Interviewer: The target is a TF-B3 domain-containing protein from Malpighiales, possibly just one domain of it: MEQHLFTKLLSQTDTSHRLTIPVANLGDFDIPSGQHAINIEATDTTEQQWTFTLSIRRNNNPNPRPVFNGQWIRFVREKGLRAGDRIVFSRQQTEGDGVQYRIRAEREIFNIWVNVQ

The starting antibody Fv, numbered sequentially along each chain, is: VH: EVQLQESGPSLVKPSQTLSLTCSVTGDSITRQLWSWIRKFPGNKLEYMGYISRRGKAFYHPSLKSRISITRDTSKNQHYLQLSSVTTEDTATYYCANKSGEYWGEGTLVTVSA VL: DIVLTQSPATLSVTPGDSVSLSCRASQSVGNLLHWYQQKSHESPRLLIKYATQRLSGIPSRFSGSGSGTDFTLSINSVETEDFGMYFCQQTFGSTRTFGGGTKLEIK

Folding the sequences together gives this model.
């Protein structure tokens, strides 16, 4: 069963630098105590796997925002994403002991969100 | 514990198709991504491609016209086919999981007339 | 393609020496850089993933550092079993590429 984690409407900064993700969803990732970053493997709708680096920046900010780096900007470029598009990030329990993350990109066309492959 | 073993002919003639099998024990091949890597004389490594959990393959662009990676889930095996080989394809061929944590022993394939 | 340049090509040392192996990427790969060891007649062995993360069972004398374009594998007090080839690999790009390797050999 696929569990939705978050949907993010992409800003211009999200498509040029890094993806800021909702702080409320940070707890859905298993970040070991004392670590500032982990690498997340996510599979897109074409079955291609991407590695995103989830990092938490402290830069003297008492409320730091988590971001995806790593292959994020390559994902944006290869999918042709732009501000106003959105991504849907989810987690899938696989049979046995596996869990995997999934990502899909969507674009609004005539008031309908369609998959961007 | 996951174990991988390559098998196939050690000698292939130019223009023929190189065909190798990777047999996996200790896990189902549907639970991981599996890749092929080759090592040329002179210690140069080349990542050839991988196959997804649902059986879709992704290839190095320079090999795309002549490579095929497939699988048989009932035998828990995945396969490499490389067509139109030349002596430049002489290498040790490895199968591995995509993260690189498990590797087969490797098999030397020589392409020679 | 992202080119990884490893230096030096050969490093001759005495057991007990501490050494550093360099890997430089032609463009930033973030932390998506991994280190392998390959001894004669053996398969590659993953030592360090994501620039700094040592795999379970790898001795603590191995450590990785760096990010972006410049990466280092350090071996503190080389042991006789450490001699062999070392390769870096990047997984940021559309093609996953390896460096040309550094041969660690006995002096």
């Amino acid at each position: 069963m696929e569990q939705h984690l978050f949907t993010k409407l992409l800003s211009q900064t999200d498509t040029s630098h890094r993806l800021t993700i909702p702080v409320a969803n940070l707890g859905d990732f298993d970040i070991p105590s004392g670590q500032h970053a982990i690498n997340i493997e996510a599979t897109d709708t074409t079955e291609q796997q991407w590695t995103f680096t989830l990092s938490i920046r402290r830069n003297n900010n008492p409320n730091p925002r988590p971001v995806f780096n790593g292959q994020w900007i390559r994902f944006v470029r290869e999918k042709g994403l732009r501000a106003g598009d959105r991504i849907v990030f989810s987690r899938q329990q696989t049979e046995g002991d596996g869990v995997q993350y999934r990502i899909r990109a969507e674009r609004e066309i005539f008031n309908i969100w369609v998959n961007v492959q | 514990e996951v174990q991988l073993q390559e098998s196939g002919p050690s000698l292939v003639k130019p223009s023929q198709t190189l065909s190798l099998t990777c047999s996996v024990t200790g896990d189902s091949i549907t639970r991981q991504l599996w890749s092929w890597i080759r090592k040329f004389p002179g210690n140069k490594l080349e990542y050839m491609g991988y196959i997804s959990r649902r059986g879709k393959a992704f290839y190095h662009p320079s090999l795309k016209s002549r490579i095929s990676i497939t699988r048989d889930t009932s035998k828990n095996q995945h396969y490499l086919q490389l067509s139109s080989v030349t002596t430049e394809d002489t290498a040790t061929y490895y199968c591995a999981n995509k993260s690189g944590e498990y590797w087969g022993e490797g098999t030397l394939v020589t392409v020679s007339a | 393609d992202i080119v990884l340049t490893q230096s030096p090509a050969t490093l001759s040392v005495t057991p007990g020496d501490s050494v550093s192996l360099s890997c430089r990427a032609s463009q930033s790969v973030g932390n998506l850089l991994h280190w392998y060891q390959q001894k004669s007649h053996e398969s590659p062995r993953l030592l360090i993933k994501y620039a700094t993360q040592r795999l379970s069972g790898i001795p603590s004398r191995f450590s990785g550092s760096g990010s972006g374009t410049d990466f280092t594998l350090s071996i503190n007090s080389v042991e006789t079993e450490d001699f062999g080839m070392y390769f870096c690999q990047q997984t940021f790009g559309s093609t996953r590429t390896f460096g040309g390797g550094t041969k660690l050999e006995i002096k």

Designer: All the structures and binding effects here are computed, not measured.

Interviewer: What does VH S99R do in CDR-H3?

Designer: The serine has no lasting contact with the target. The variant is favored by the calculation and becomes the best design so far. Arginine packs against target E41 and forms a salt bridge, while VL Y50 gives up its hydrogen bond to that glutamate. The long, positive side chain probably reaches a charge that serine cannot.

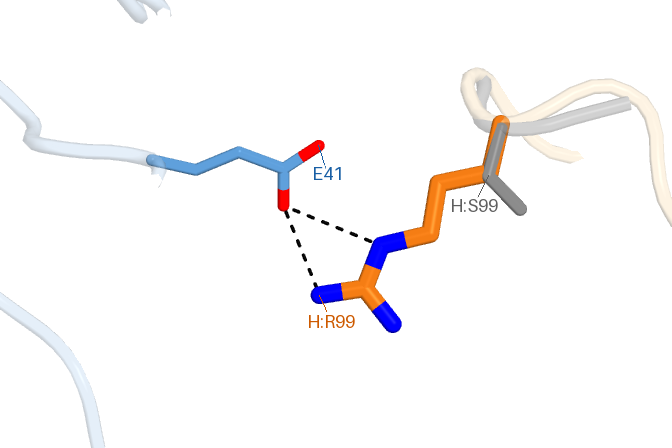
VH S99R beside target E41, with the old side chain gray, the new one orange and target residues blue. Only one of the repeated predictions is pictured each time, with dashes for its possible hydrogen bonds; the text goes by what most predictions agree on, which may be fewer bonds.

Interviewer: Keeping R99, what about VL L32Y in CDR-L1?

Designer: The leucine rests against target T51 and G70. With tyrosine, binding is far less likely, by the model, and no reliable complex emerges. The ring may be too bulky for that spot.

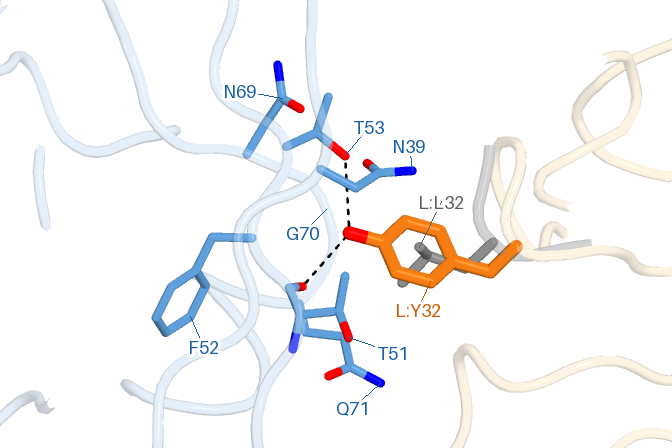
VL L32Y near target T51, G70 and Q71.

Interviewer: And VH L33S with VH R53E?

Designer: L33, in CDR-H1, packs against target Q49, and R53, in CDR-H2, only grazes target T94, D97 and Q100. This variant is expected to be a weaker binder. Both new residues hydrogen-bond to Q49, and the glutamate also to Q100. Those bonds may not repay the lost leucine packing, though either change could be responsible.

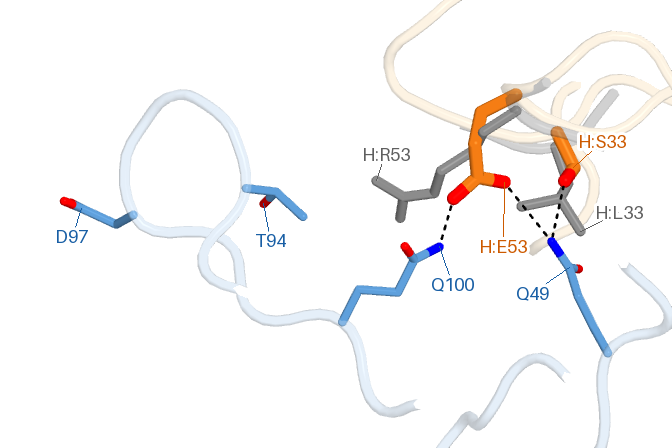
VH L33S and R53E with target Q49, T94, D97 and Q100.

Interviewer: Suppose we make VH R99V?

Designer: That replaces the arginine paired with target E41, and the calculation disfavors it. Valine makes no steady contact. VL Y50 regains its bond to E41, but VH K98 loses one to target Q49. A short, neutral side chain apparently cannot stand in for the salt bridge.

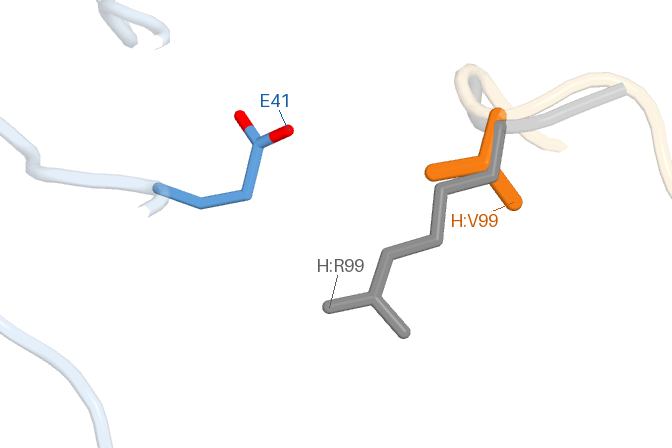
VH R99V beside target E41.

Interviewer: How about VH L33I plus VH K56N?

Designer: L33 lies against target Q49, while K56, in CDR-H2, hydrogen-bonds to the backbone of target T46 and packs against E47. By the model, the pair is less likely to bind. Both replacements keep those contacts, and VH K98 trades its bond to Q49 for packing. The contacts offer no clear explanation, though losing a positive charge near E47 might matter.

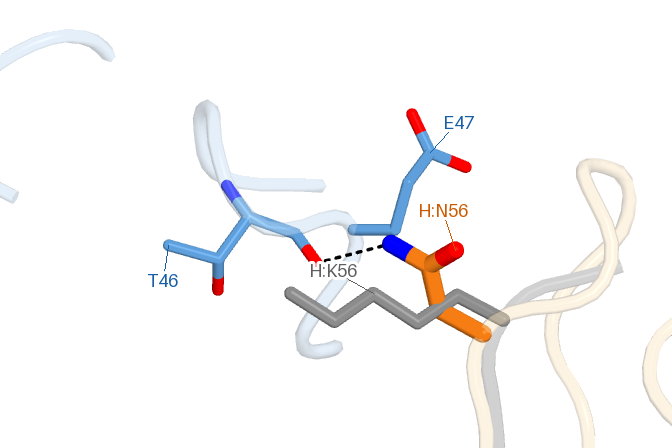
VH K56N with target T46 and E47.

Interviewer: What happens with VL L32K?

Designer: This is again the leucine against target T51 and G70. The variant is strongly disfavored by the calculation, which cannot place it with confidence. Burying a charge there could be costly. Together with the tyrosine result, that suggests a need for a compact, nonpolar side chain.

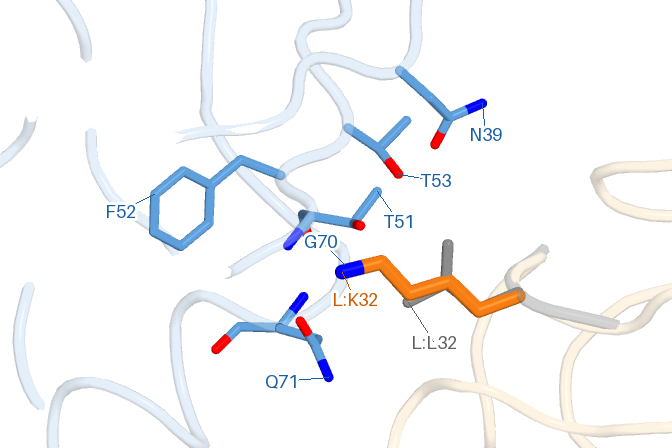
VL L32K, laid onto the earlier design's pose, near target T51, G70 and Q71.

Interviewer: And VL N31L together with VL T91P?

Designer: N31, in CDR-L1, hydrogen-bonds to target T53, and the backbone of T91, in CDR-L3, bonds to target Q71. We expect a much weaker binder, and its placement is uncertain. Leucine's side chain cannot hydrogen-bond and proline constrains the backbone, so either could be the cause.

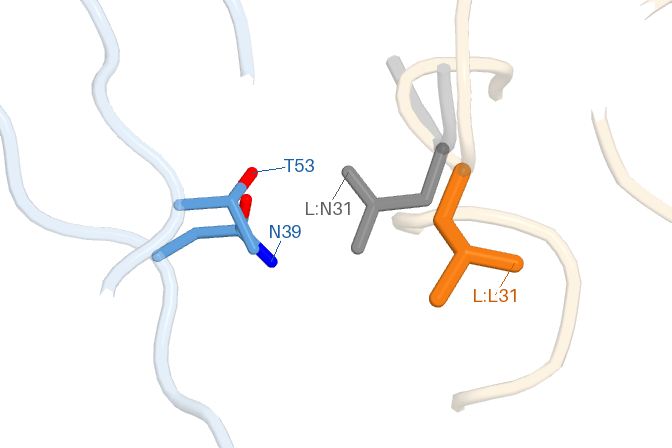
VL N31L, laid onto the earlier design's pose, with target N39 and T53.

Interviewer: What of VH R54Y with VL S94G?

Designer: R54, in CDR-H2, packs against target E47 and forms a salt bridge with it. S94, in CDR-L3, just brushes target R74 and E78. The calculation heavily disfavors the combination and settles on no dependable arrangement. Losing the salt bridge is a plausible reason, but glycine could also loosen its loop.

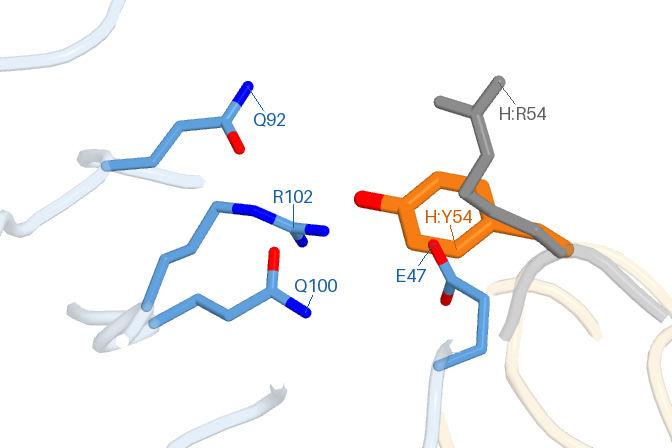
VH R54Y, laid onto the earlier design's pose, near target E47, Q100 and R102.

Interviewer: How does VH K98Y fare with VL G30D?

Designer: K98, in CDR-H3, hydrogen-bonds to target Q49, while G30, in CDR-L1, has no consistent contact. This variant is more likely to bind, by the model, and is now the best design so far. Y98 packs against Q49, and VH Y50 starts to as well. D30 rests on target G70 and hydrogen-bonds to its backbone. Enclosing Q49 and gripping the G70 loop may both help, but their shares are unknown.

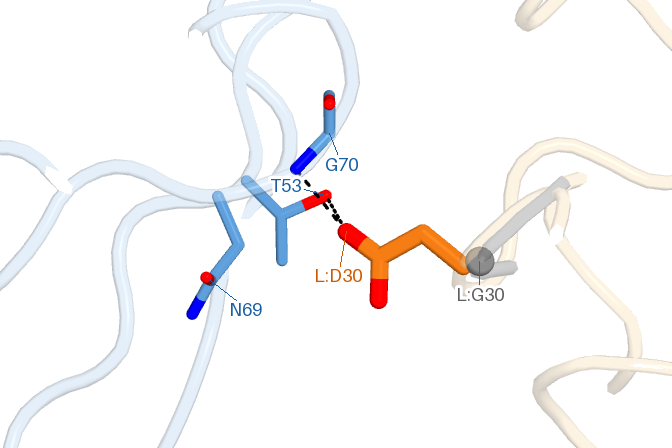
VL G30D with target T53, N69 and G70.

Interviewer: Carrying both forward, what about VH Y50R and VH R53S in CDR-H2?

Designer: Y50 packs against target Q49 and bonds to its backbone, whereas R53 has only glancing contact with target T43, Q49 and Q100. A weaker binder is expected. R50 hydrogen-bonds to Q49 without the packing, and S53 has no steady partner. New contacts appear, VH R31 with target E95 and VL F92 with target Q71, but they may not offset losing the ring.

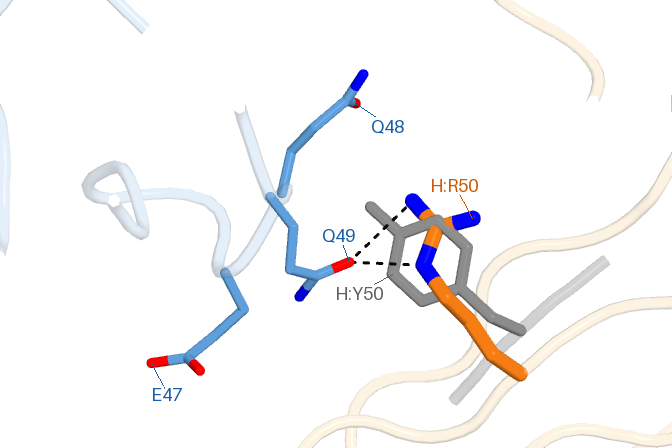
VH Y50R with target E47, Q48 and Q49.

Interviewer: And VH S52N, in the same loop?

Designer: The serine makes only faint contact with target E47. The change is disfavored by the calculation, even though asparagine gains a hydrogen bond to the E47 backbone. The contacts don't account for this, although space may be tight.

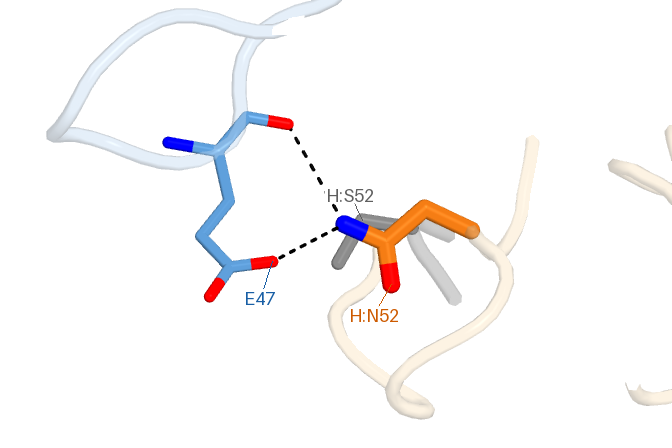
VH S52N beside target E47.

Interviewer: What if VH L33V accompanies VL Y50R?

Designer: L33 packs against target Q49. VL Y50, in CDR-L2, lies against target N39 and T51 and, in the best design so far, again hydrogen-bonds to E41. The model makes this variant far less likely to bind and gives no trustworthy structure for the complex. Reduced packing at either site could be to blame.

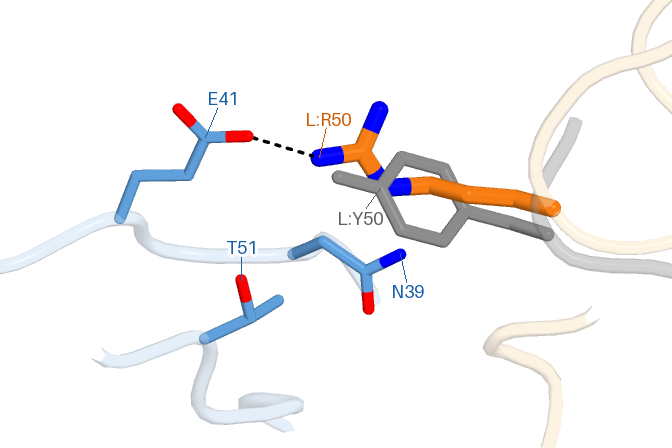
VL Y50R with target N39, E41 and T51.

Interviewer: And VL Y50L alone?

Designer: It replaces that same tyrosine touching target N39, T51 and E41, and is expected to bind more weakly. Leucine keeps only the N39 packing. The site seems to benefit from tyrosine's broad ring, and perhaps its hydroxyl.

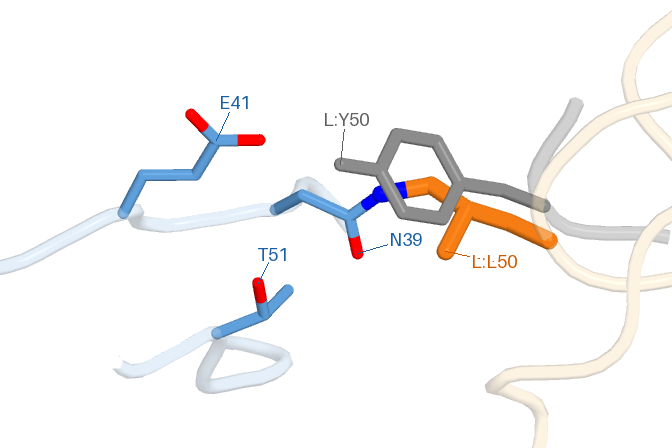
VL Y50L with target N39, E41 and T51.

Interviewer: What does VL F92R do in CDR-L3?

Designer: The phenylalanine packs against target G70 and R74, and its backbone bonds to Q71. The variant is about as likely to bind, by the model, so F92 stays. Arginine keeps the Q71 bond and G70 packing and adds a bond to the G70 backbone. It loses the R74 packing, and VL L32 loses contact with Q71. Gains and losses may simply cancel.

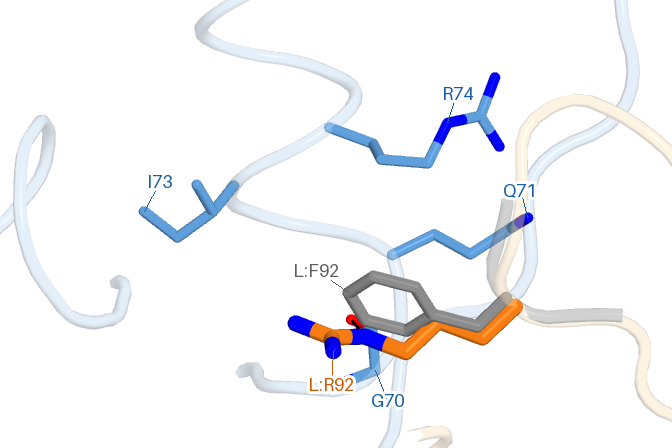
VL F92R with target G70, Q71, I73 and R74.

Interviewer: How about VH L33A on its own?

Designer: It shortens the leucine lying against target Q49. The calculation disfavors it. Alanine hardly reaches Q49, and with nothing else changed, this suggests that leucine's packing contributes.

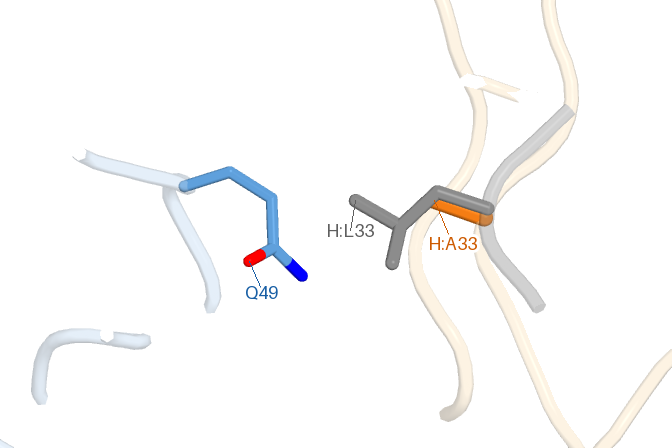
VH L33A beside target Q49.

Interviewer: And VH L33Y with VH R99N?

Designer: These replace the leucine against target Q49 and the arginine paired with target E41. The expected result is a far weaker binder. Y33 keeps the Q49 packing and hydrogen-bonds to target T43 and the E47 backbone, but N99 scarcely meets E41, and VH Y50 stops packing against Q49. The missing salt bridge fits the valine result, though crowding by the new ring could contribute.

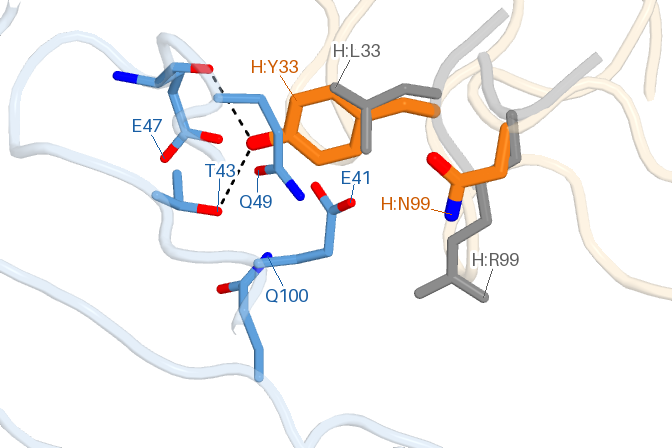
VH L33Y and R99N with target E41, T43, E47 and Q49.

Interviewer: What about VH R53Y with VL F92L?

Designer: R53 only skims target T43, Q49 and Q100. F92 packs against target G70 and R74, with a backbone bond to Q71. The pair is favored by the calculation, and both changes are kept. Y53 packs against Q100 and L92 preserves the phenylalanine's contacts, although VL L32 loses touch with Q71. The added packing may explain the gain, but neither change is tested alone.

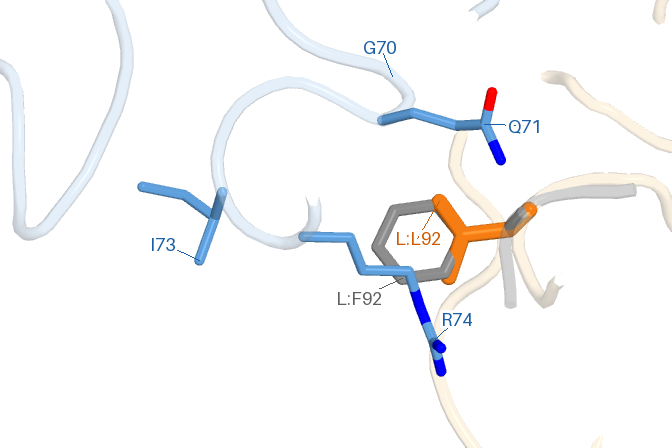
VL F92L with target G70, Q71, I73 and R74.

Interviewer: Which design is best overall?

Designer: That one, carrying VH R53Y, K98Y and S99R, and VL G30D and F92L. It is expected to be a much stronger binder than the start, and its interface is predicted with confidence. Its sequence is: VH: EVQLQESGPSLVKPSQTLSLTCSVTGDSITRQLWSWIRKFPGNKLEYMGYISYRGKAFYHPSLKSRISITRDTSKNQHYLQLSSVTTEDTATYYCANYRGEYWGEGTLVTVSA VL: DIVLTQSPATLSVTPGDSVSLSCRASQSVDNLLHWYQQKSHESPRLLIKYATQRLSGIPSRFSGSGSGTDFTLSINSVETEDFGMYFCQQTLGSTRTFGGGTKLEIK

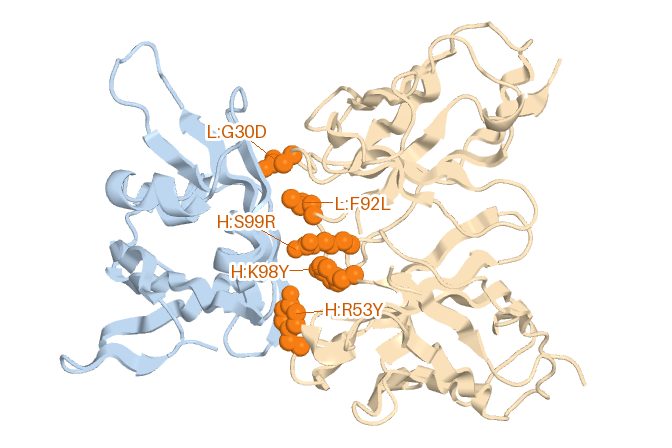
The whole final complex, with the target pale blue, the binder pale orange and side chains that differ from the start as orange spheres.

Interviewer: So what does this target want from a binder?

Designer: The predictions favor positive charges facing the glutamates on its strands: VH R99 at E41 and, less directly supported, VH R54 and K56 at E47. They favor packing around target Q49 from VH L33, Y50 and Y98, with a small serine at VH 52. On VL, they favor leucine at 32 against target T51 and G70, tyrosine at 50 over N39 and T51, and polar N31 toward T53. The target's G70 and Q71 loop is held by VL D30 and the backbones of VL 91 and 92, with some side-chain freedom at 92. VL D30, VL L92, VH Y53 and VH Y98 are supported only in pairs.

The predictions argue against tyrosine or lysine at VL 32, removing the salt bridges, and giving up packing for polar contacts. An extra hydrogen bond does not by itself make a better predicted binder.